Engineer: The target is a DUF4259 domain-containing protein: MGAWGTGIFDDDTAYDVLLSLSLADPLEQIEEWFANVADVDHLEYTDGQCVLVSGAVIDAALNGTEYPCDDAETLAEVVTAVKHADPTRLRPVAVMHLERILGDSSELRELWEENEALFAEWEAGIEALIHRLR

The starting design is a 71-residue minibinder: SAAIRRYREKLLRELREYIARFIEATRELKKAKKSKGKGRARRIRSLKQEIKRTASIIVLLIEALEKLDRQ

Predicted structure:
Amino acid sequence: MGAWGTGIFDDDTAYDVLLSLSLADPLEQIEEWFANVADVDHLEYTDGQCVLVSGAVIDAALNGTEYPCDDAETLAEVVTAVKHADPTRLRPVAVMHLERILGDSSELRELWEENEALFAEWEAGIEALIHRLR
Amino acid sequence: SAAIRRYREKLLRELREYIARFIEATRELKKAKKSKGKGRARRIRSLKQEIKRTASIIVLLIEALEKLDRQ
């Protein structure tokens, strides 16, 4: 599974994660993923994608941030549901796990570090997301 | 109703796709375990994650279909 850009929805796994949210109660699913990753030291690729998509959805719900996405209808439905459930209390935990994605124990960072041309752009995108959620 | 039938068809289509992905990832994992070379460990890890992810979504799709059929 690979990425074709630095955006959050430029990765096949991100669409798997988005579908999962649409089939569940999205805020409850996000809370479960955050709880699950709190128990591990090393964020595997899928864990990272769950955290990234969750953070983006929270950011879109709270701040109105637009995320380019090939499945805009599903994204809009998920964001609406999360907004109605009010994700405000999840901001601190989302920031904490997003920071872990940029840290030394993240498979997603390990993979992006190998892409010298795009690493800084990828990193800056996540830093901006973190900033909006603080 | 027509809306319910369309949604059910969508869920079945997704289910078929995810089952196919799960089966293919399982086959690829067997091949990767027998392979040698650079990137083997990363490929095995990636395939295991794909298998876990597709299996989880298959369960969610089955649960959604069961809920729809009970209505």

How does it sit?

Analyst: All structures and binding effects here come from computational prediction, not laboratory measurement. The binder's first helix sets Tyr18 and Arg21 against target Asp16, which Arg53 reaches from the second helix. Along that second helix, Arg42 and Arg45 pair with target glutamates, Gln49 hydrogen-bonds to target Thr46, and Leu60 and Leu61 cover target Leu23.

Engineer: Tyr18 hydrogen-bonds to target Asp16 and rests on target Leu19, while Arg42 meets target Leu111 and Glu114. Does p.Tyr18Asp with p.Arg42Pro bind more tightly than the start?

Analyst: No, far less tightly in the prediction, with no reliable pose. Aspartate probably repels target Asp16, and proline may disrupt the second helix.

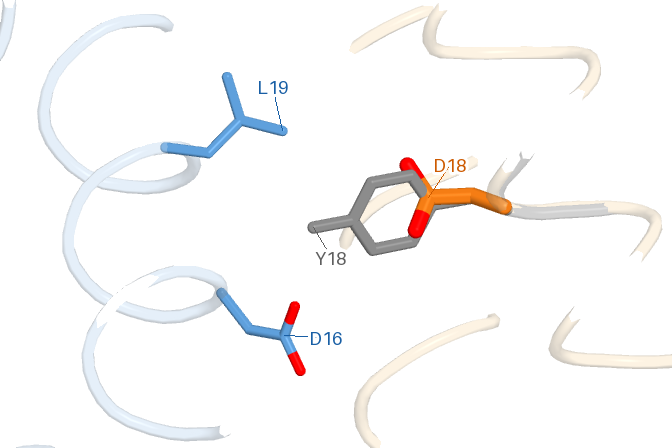
Mutation p.Tyr18Asp is overlaid on the starting pose near target Asp16 and Leu19, with the old side chain gray, the new orange and target residues blue. Only one of the repeated predictions is pictured each time, with dashes for its possible hydrogen bonds; the text counts only contacts that most of the models share.

Engineer: Glu14 lies against target Leu19, and Arg42 forms a salt bridge with target Glu114. Do p.Glu14Pro and p.Arg42His loosen the hold?

Analyst: Yes, the predicted hold is reduced. Pro14 loses contact and His42 only grazes target Glu107. Helix strain and the missing bridge could both contribute.

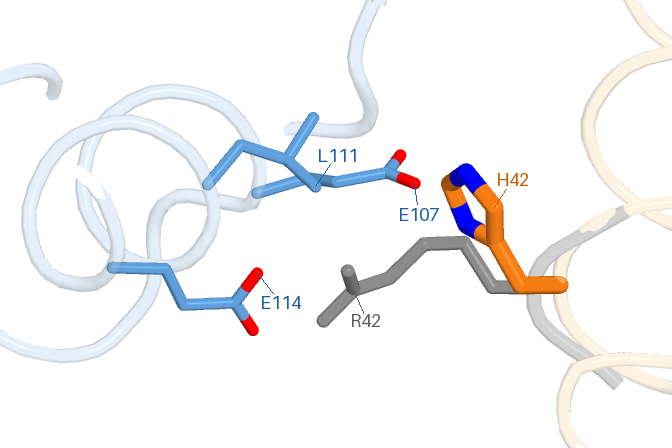
Mutation p.Arg42His appears with target Glu107, Leu111 and Glu114.

Engineer: Tyr7 brushes target Leu23, and Arg70 has no lasting contact. What happens with p.Tyr7Glu and p.Arg70Ala?

Analyst: Predicted binding gets much weaker. Neither replacement engages the target, and Gln49 loses a hydrogen bond to target Thr46. The contacts hardly explain so large a drop.

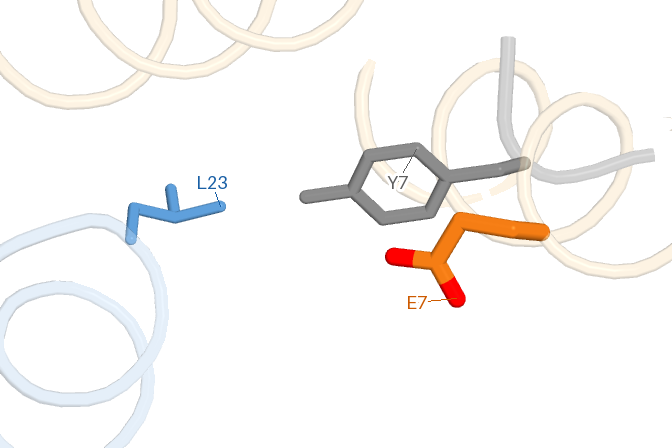
Mutation p.Tyr7Glu appears with target Leu23.

Engineer: Glu50 sits near the like charge of target Asp16, and Leu61 rests on target Leu23. How would p.Glu50Leu and p.Leu61Ile change the interaction?

Analyst: They likely wouldn't, as modelled, so the start remains the incumbent, our best so far. Leu50 makes no stable contact and Ile61 only skims target Leu23. Poorer packing may offset reduced repulsion.

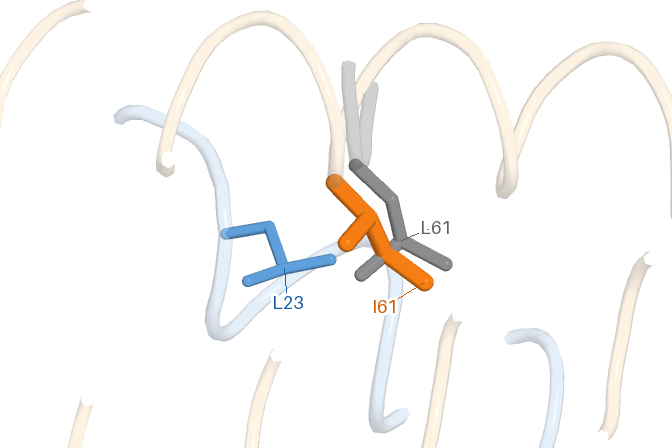
Mutation p.Leu61Ile is shown with target Leu23.

Engineer: Lys52 has no steady partner, while Ile57 presses against target Asp16. Does p.Lys52Arg with p.Ile57Thr bind more tightly than the incumbent?

Analyst: No, predicted binding is far weaker, without a dependable pose. The smaller, polar threonine may fill isoleucine's space poorly, though its effect isn't isolated.

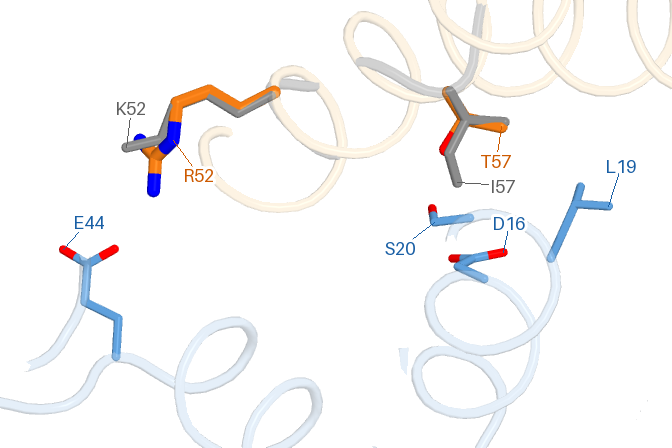
Mutations p.Ile57Thr and p.Lys52Arg are overlaid on the incumbent's pose with target Asp16, Leu19, Ser20 and Glu44.

Engineer: Arg53 bridges to target Asp16 and touches target Thr13 and Thr46; Ile51 has no regular contact. Do p.Ile51Val and p.Arg53Phe reduce the hold?

Analyst: No, the computed hold is about the same, and neither is kept. Val51 stays uninvolved, while Phe53 lies against target Thr13, Asp16, Val17 and Cys50. Aromatic packing may compensate for the lost polar bonds.

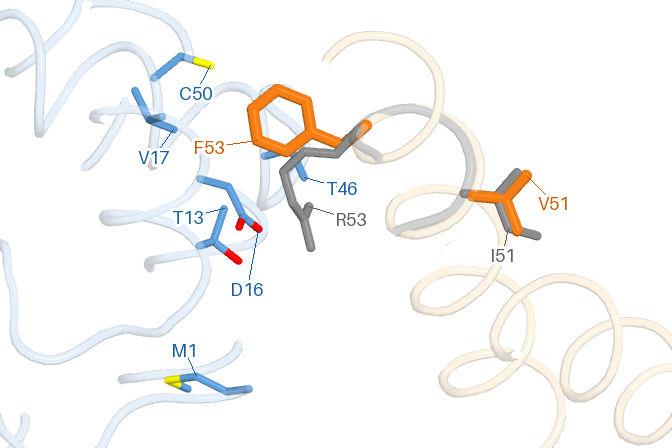
Mutations p.Arg53Phe and p.Ile51Val appear with target Thr13, Asp16, Val17, Thr46 and Cys50.

Engineer: Arg21 pairs with target Asp16, and Leu60 covers target Ser20 and Leu23. What happens with p.Arg21Gln and p.Leu60Lys?

Analyst: Modelled binding weakens sharply, and no clear pose emerges. Removing a salt bridge and putting charge against a leucine are both plausible causes.

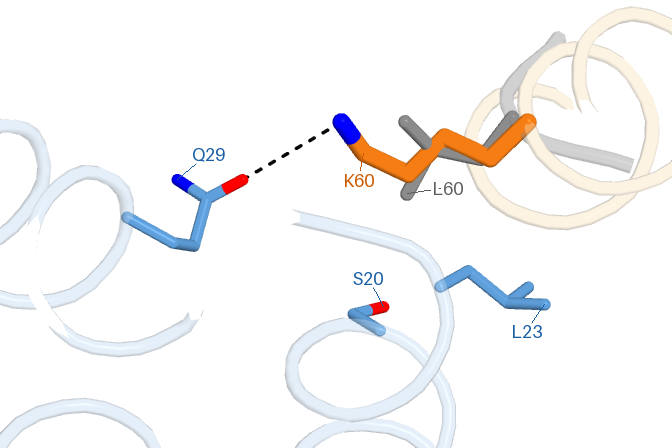
Mutation p.Leu60Lys appears with target Ser20, Leu23 and Gln29.

Engineer: Gln49 hydrogen-bonds to target Thr46, including its backbone. How would p.Gln49Phe, with p.Arg21His at the bridge to target Asp16, change the interaction?

Analyst: They are predicted to weaken it greatly. Neither new residue keeps a contact. Phenylalanine cannot make glutamine's hydrogen bonds, and histidine is probably too short and too weakly charged to replace arginine.

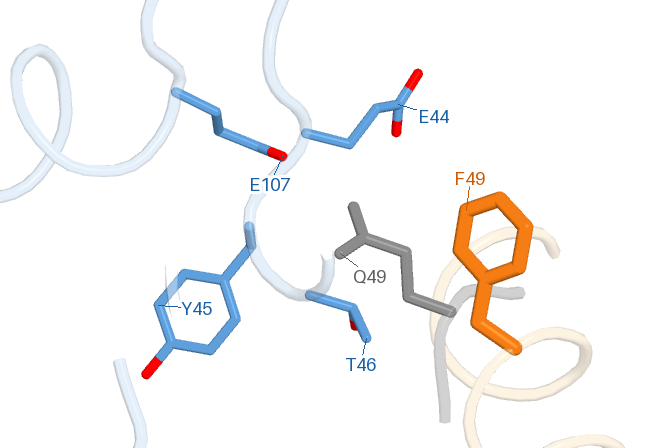
Mutation p.Gln49Phe is shown with target Glu44, Tyr45, Thr46 and Glu107.

Engineer: Tyr18 and Arg21 both bond to target Asp16. Does p.Tyr18Phe with p.Arg21Phe bind more tightly?

Analyst: No, far less tightly by prediction, and the placement is uncertain. Neither ring can donate a hydrogen bond, which suggests that this carboxylate needs polar partners on the first helix.

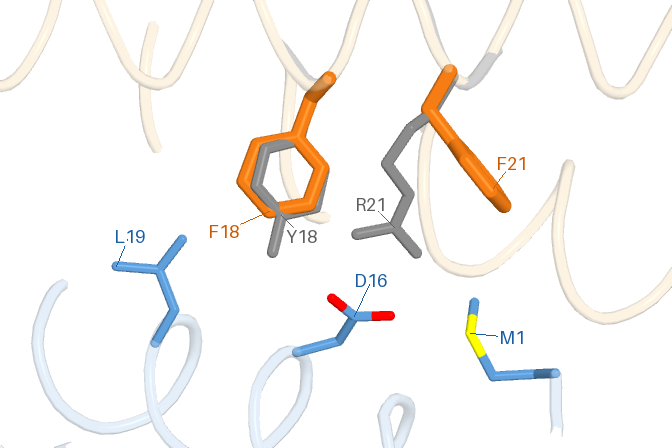
Mutations p.Tyr18Phe and p.Arg21Phe are overlaid on the incumbent's pose with target Asp16 and Leu19.

Engineer: Arg45 pairs with target Glu107, and Arg53 with target Asp16. Do p.Arg45Lys and p.Arg53Gln reduce the hold?

Analyst: Yes, the expected hold drops steeply, leaving no trustworthy pose. Lysine preserves charge, so suspicion falls on glutamine, which offers neither arginine's charge nor phenylalanine's broad packing surface.

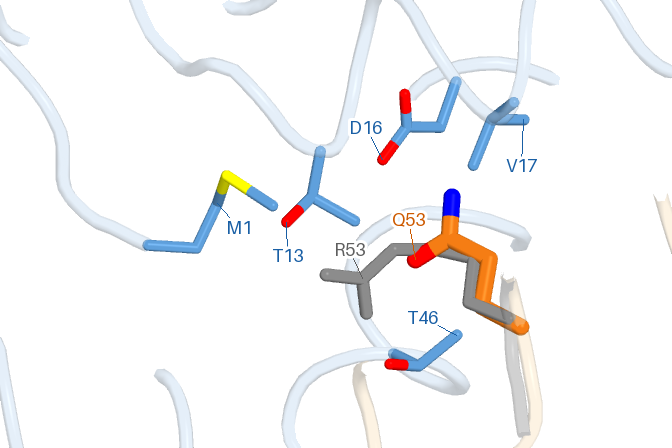
Mutation p.Arg53Gln is overlaid on the incumbent's pose with target Thr13, Asp16, Val17 and Thr46.

Engineer: Returning to the first helix's partners for target Asp16, what happens with p.Tyr18Lys and p.Arg21His?

Analyst: Predicted binding gets weaker. Lys18 forms a salt bridge with target Asp16, but His21 makes no lasting contact. One new bridge apparently cannot replace both tyrosine's contacts and arginine's.

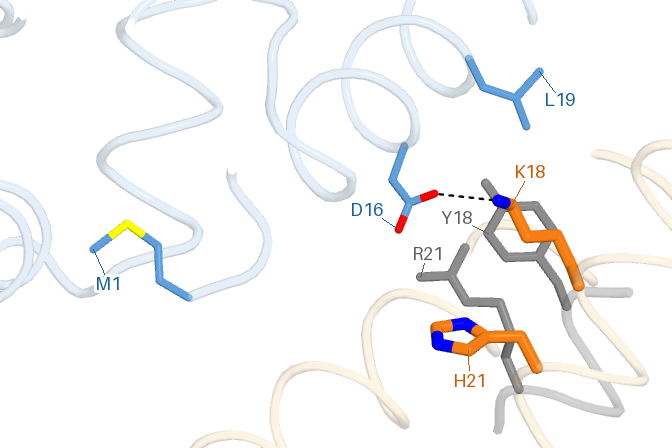
Mutations p.Tyr18Lys and p.Arg21His appear with target Asp16 and Leu19.

Engineer: Glu50 lies near target Asp16, and Lys67 has no steady partner. How would p.Glu50Gly and p.Lys67Arg change the interaction?

Analyst: They would strengthen it, as computed, and this design becomes the incumbent. Gly50 makes no contact but removes a like charge, while Arg67 hydrogen-bonds to the backbone of target Leu23. Either could help, although the earlier Leu50 design also removed that charge without a net gain.

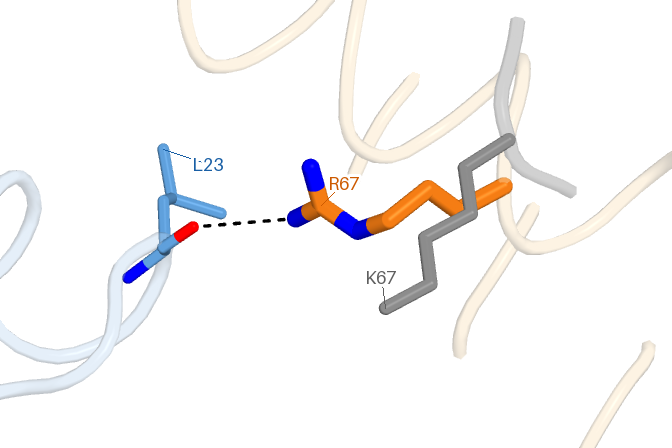
Mutation p.Lys67Arg is shown with target Leu23.

Engineer: Gln49 now reaches target Glu44, Tyr45, Thr46 and Glu107, the last shared with Arg45. Does p.Arg45Gly with p.Gln49Glu bind more tightly than this incumbent?

Analyst: No, less tightly in the model. Gly45 loses the bridge, Glu49 merely rests on target Thr46, and Arg42 loses its contacts too. A more negative surface probably suits this acidic patch poorly.

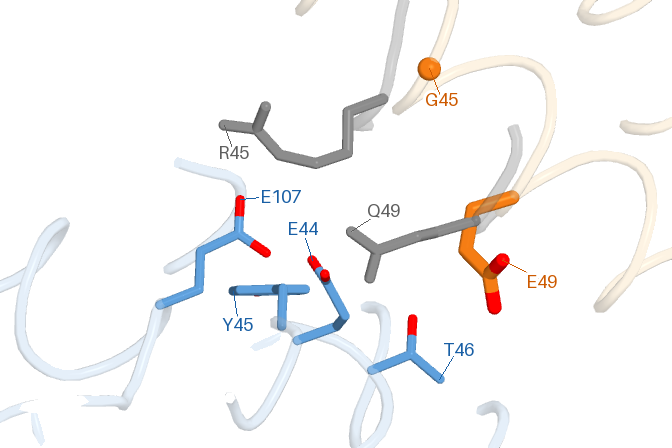
Mutations p.Gln49Glu and p.Arg45Gly appear with target Glu44, Tyr45, Thr46 and Glu107.

Engineer: Gln49 holds that polar network, and Leu61 touches target Leu23. Do p.Gln49Met and p.Leu61Glu loosen the hold?

Analyst: Yes, the predicted hold is greatly reduced, with no settled pose. Methionine lacks the bonding amide, and glutamate presumably sits badly against leucine.

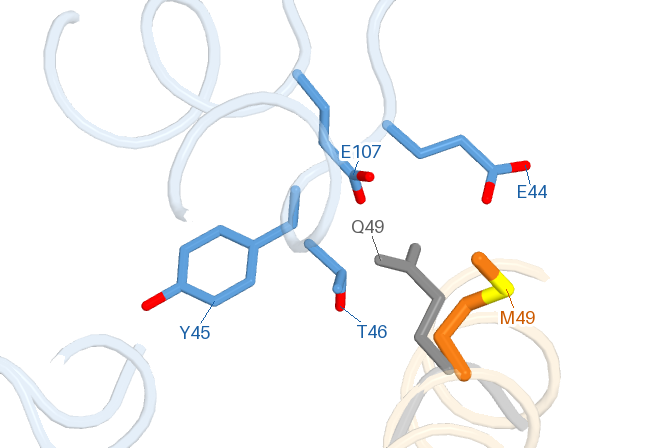
Mutation p.Gln49Met is overlaid on the incumbent's pose with target Glu44, Tyr45, Thr46 and Glu107.

Engineer: Leu60 covers target Ser20 and Leu23, and Arg67 bonds to the latter's backbone. What happens with p.Leu60Lys and p.Arg67Lys?

Analyst: Computed binding gets much weaker. Lys60 keeps both neighbors and adds a hydrogen bond to target Gln29, while Lys67 loses contact. The new bond may not repay the lost one plus the cost of partly burying a charge.

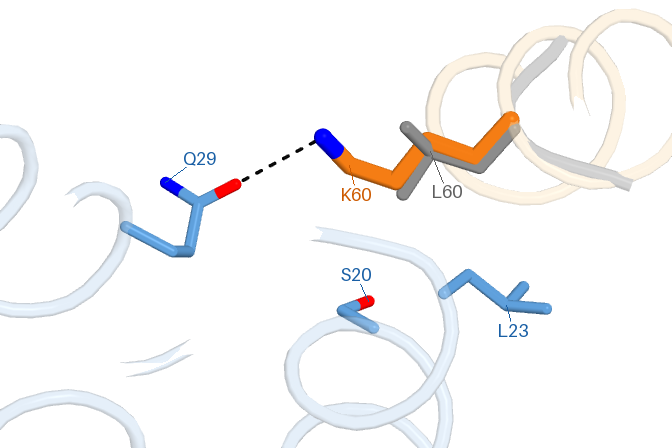
Mutation p.Leu60Lys is shown with target Ser20, Leu23 and Gln29.

Engineer: Lys10 grazes target Thr74. How would p.Lys10Ile, with p.Leu60Phe at the contact with target Ser20 and Leu23, change the interaction?

Analyst: They are expected to weaken it severely, and no convincing pose results. The ring may be too bulky for leucine's site, though Ile10 could contribute.

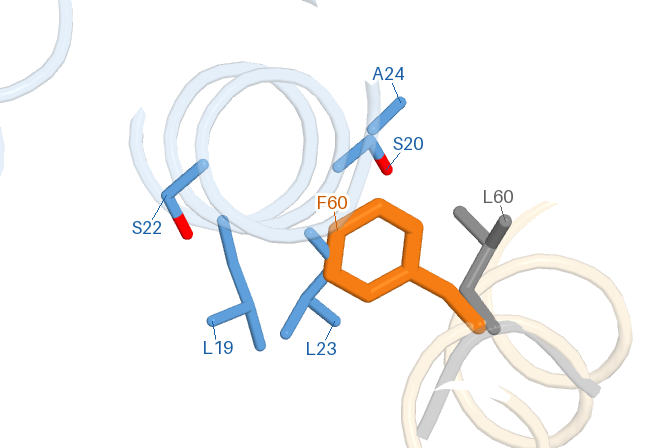
Mutation p.Leu60Phe is overlaid on the incumbent's pose with target Leu19, Ser20 and Leu23.

Engineer: Arg45 pairs with target Glu107, and Leu60 meets target Ser20 and Leu23. Does p.Arg45Lys with p.Leu60Ser bind more tightly?

Analyst: No, less tightly, as modelled. Lys45 bridges to target Glu44 and Glu107, but Ser60 scarcely reaches target Leu23, and Gln49 loses hydrogen bonds. Serine seems too small and polar to replace leucine.

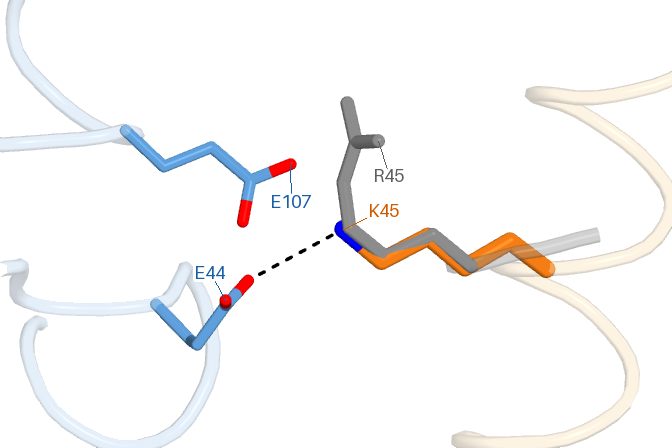
Mutation p.Arg45Lys appears with target Glu44 and Glu107.

Engineer: Glu14 now only brushes target Leu19, and Lys48 has no stable contact. Do p.Glu14Leu and p.Lys48Arg reduce the hold?

Analyst: No, the predicted hold becomes firmer, and both are carried forward. Leu14 still only brushes target Leu19 and Arg48 finds no partner, so contacts don't explain the gain. Removing a glutamate that approaches target Asp71 in some designs might help.

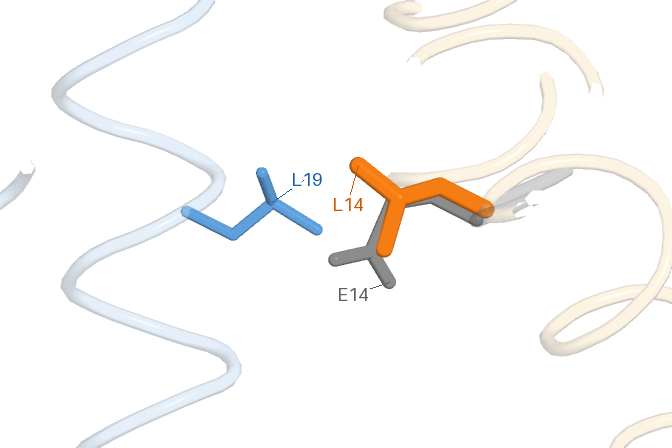
Mutation p.Glu14Leu is shown with target Leu19.

Engineer: Gln49 bonds to target Thr46 and Glu107, and Ile57 lies against target Asp16 and Leu19. What happens with p.Gln49Asn and p.Ile57Ser?

Analyst: Predicted binding falls far below the incumbent's, with no credible pose. Asparagine may fall short of glutamine's partners, and serine likely gives up isoleucine's packing.

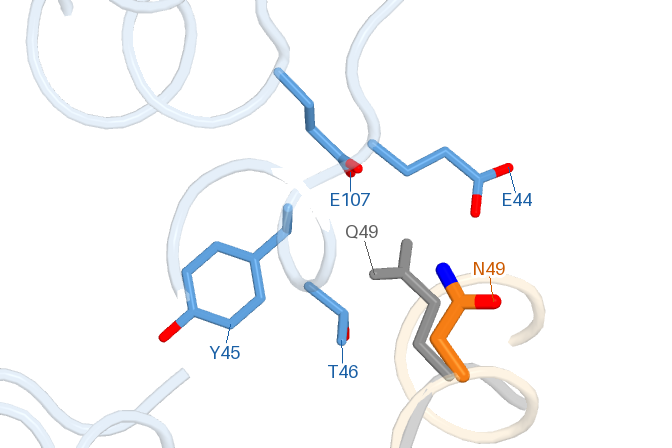
Mutation p.Gln49Asn is overlaid on the incumbent's pose with target Glu44, Tyr45, Thr46 and Glu107.

Engineer: Which design is best overall?

Analyst: The one carrying p.Glu14Leu, p.Lys48Arg, p.Glu50Gly and p.Lys67Arg, predicted to bind far better than the start: SAAIRRYREKLLRLLREYIARFIEATRELKKAKKSKGKGRARRIRSLRQGIKRTASIIVLLIEALERLDRQ

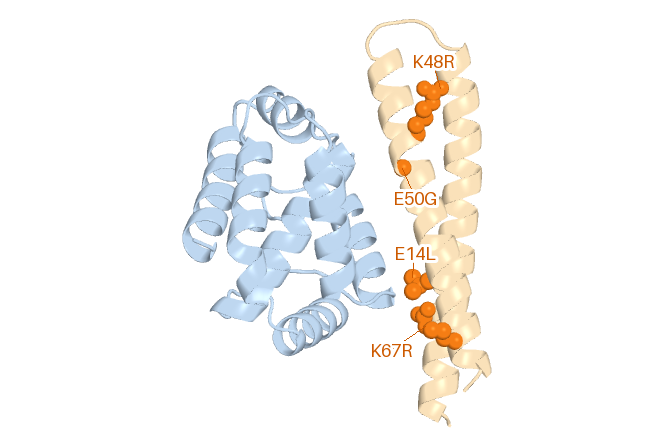
The final complex shows the target in pale blue and the binder in pale orange, with side chains that differ from the start as orange spheres.

Engineer: What does this target want from a binder?

Analyst: The predictions favor surrounding target Asp16 with hydrogen-bond donors and positive charge from Tyr18, Arg21 and Arg53, though phenylalanine appears tolerated at 53. They favor glutamine at 49 for target Thr46, and positive residues at 42 and 45 for target Glu114 and Glu107. Aliphatic Ile57, Leu60 and Leu61 suit the stretch from target Leu19 to Leu23, with Arg67 bonding to the backbone at its end.

They disfavor acids facing this acidic surface, helical prolines, small polar residues at binder position 57, and charged, aromatic or tiny replacements for Leu60. Because the mutations come in pairs, each single-position preference remains an inference.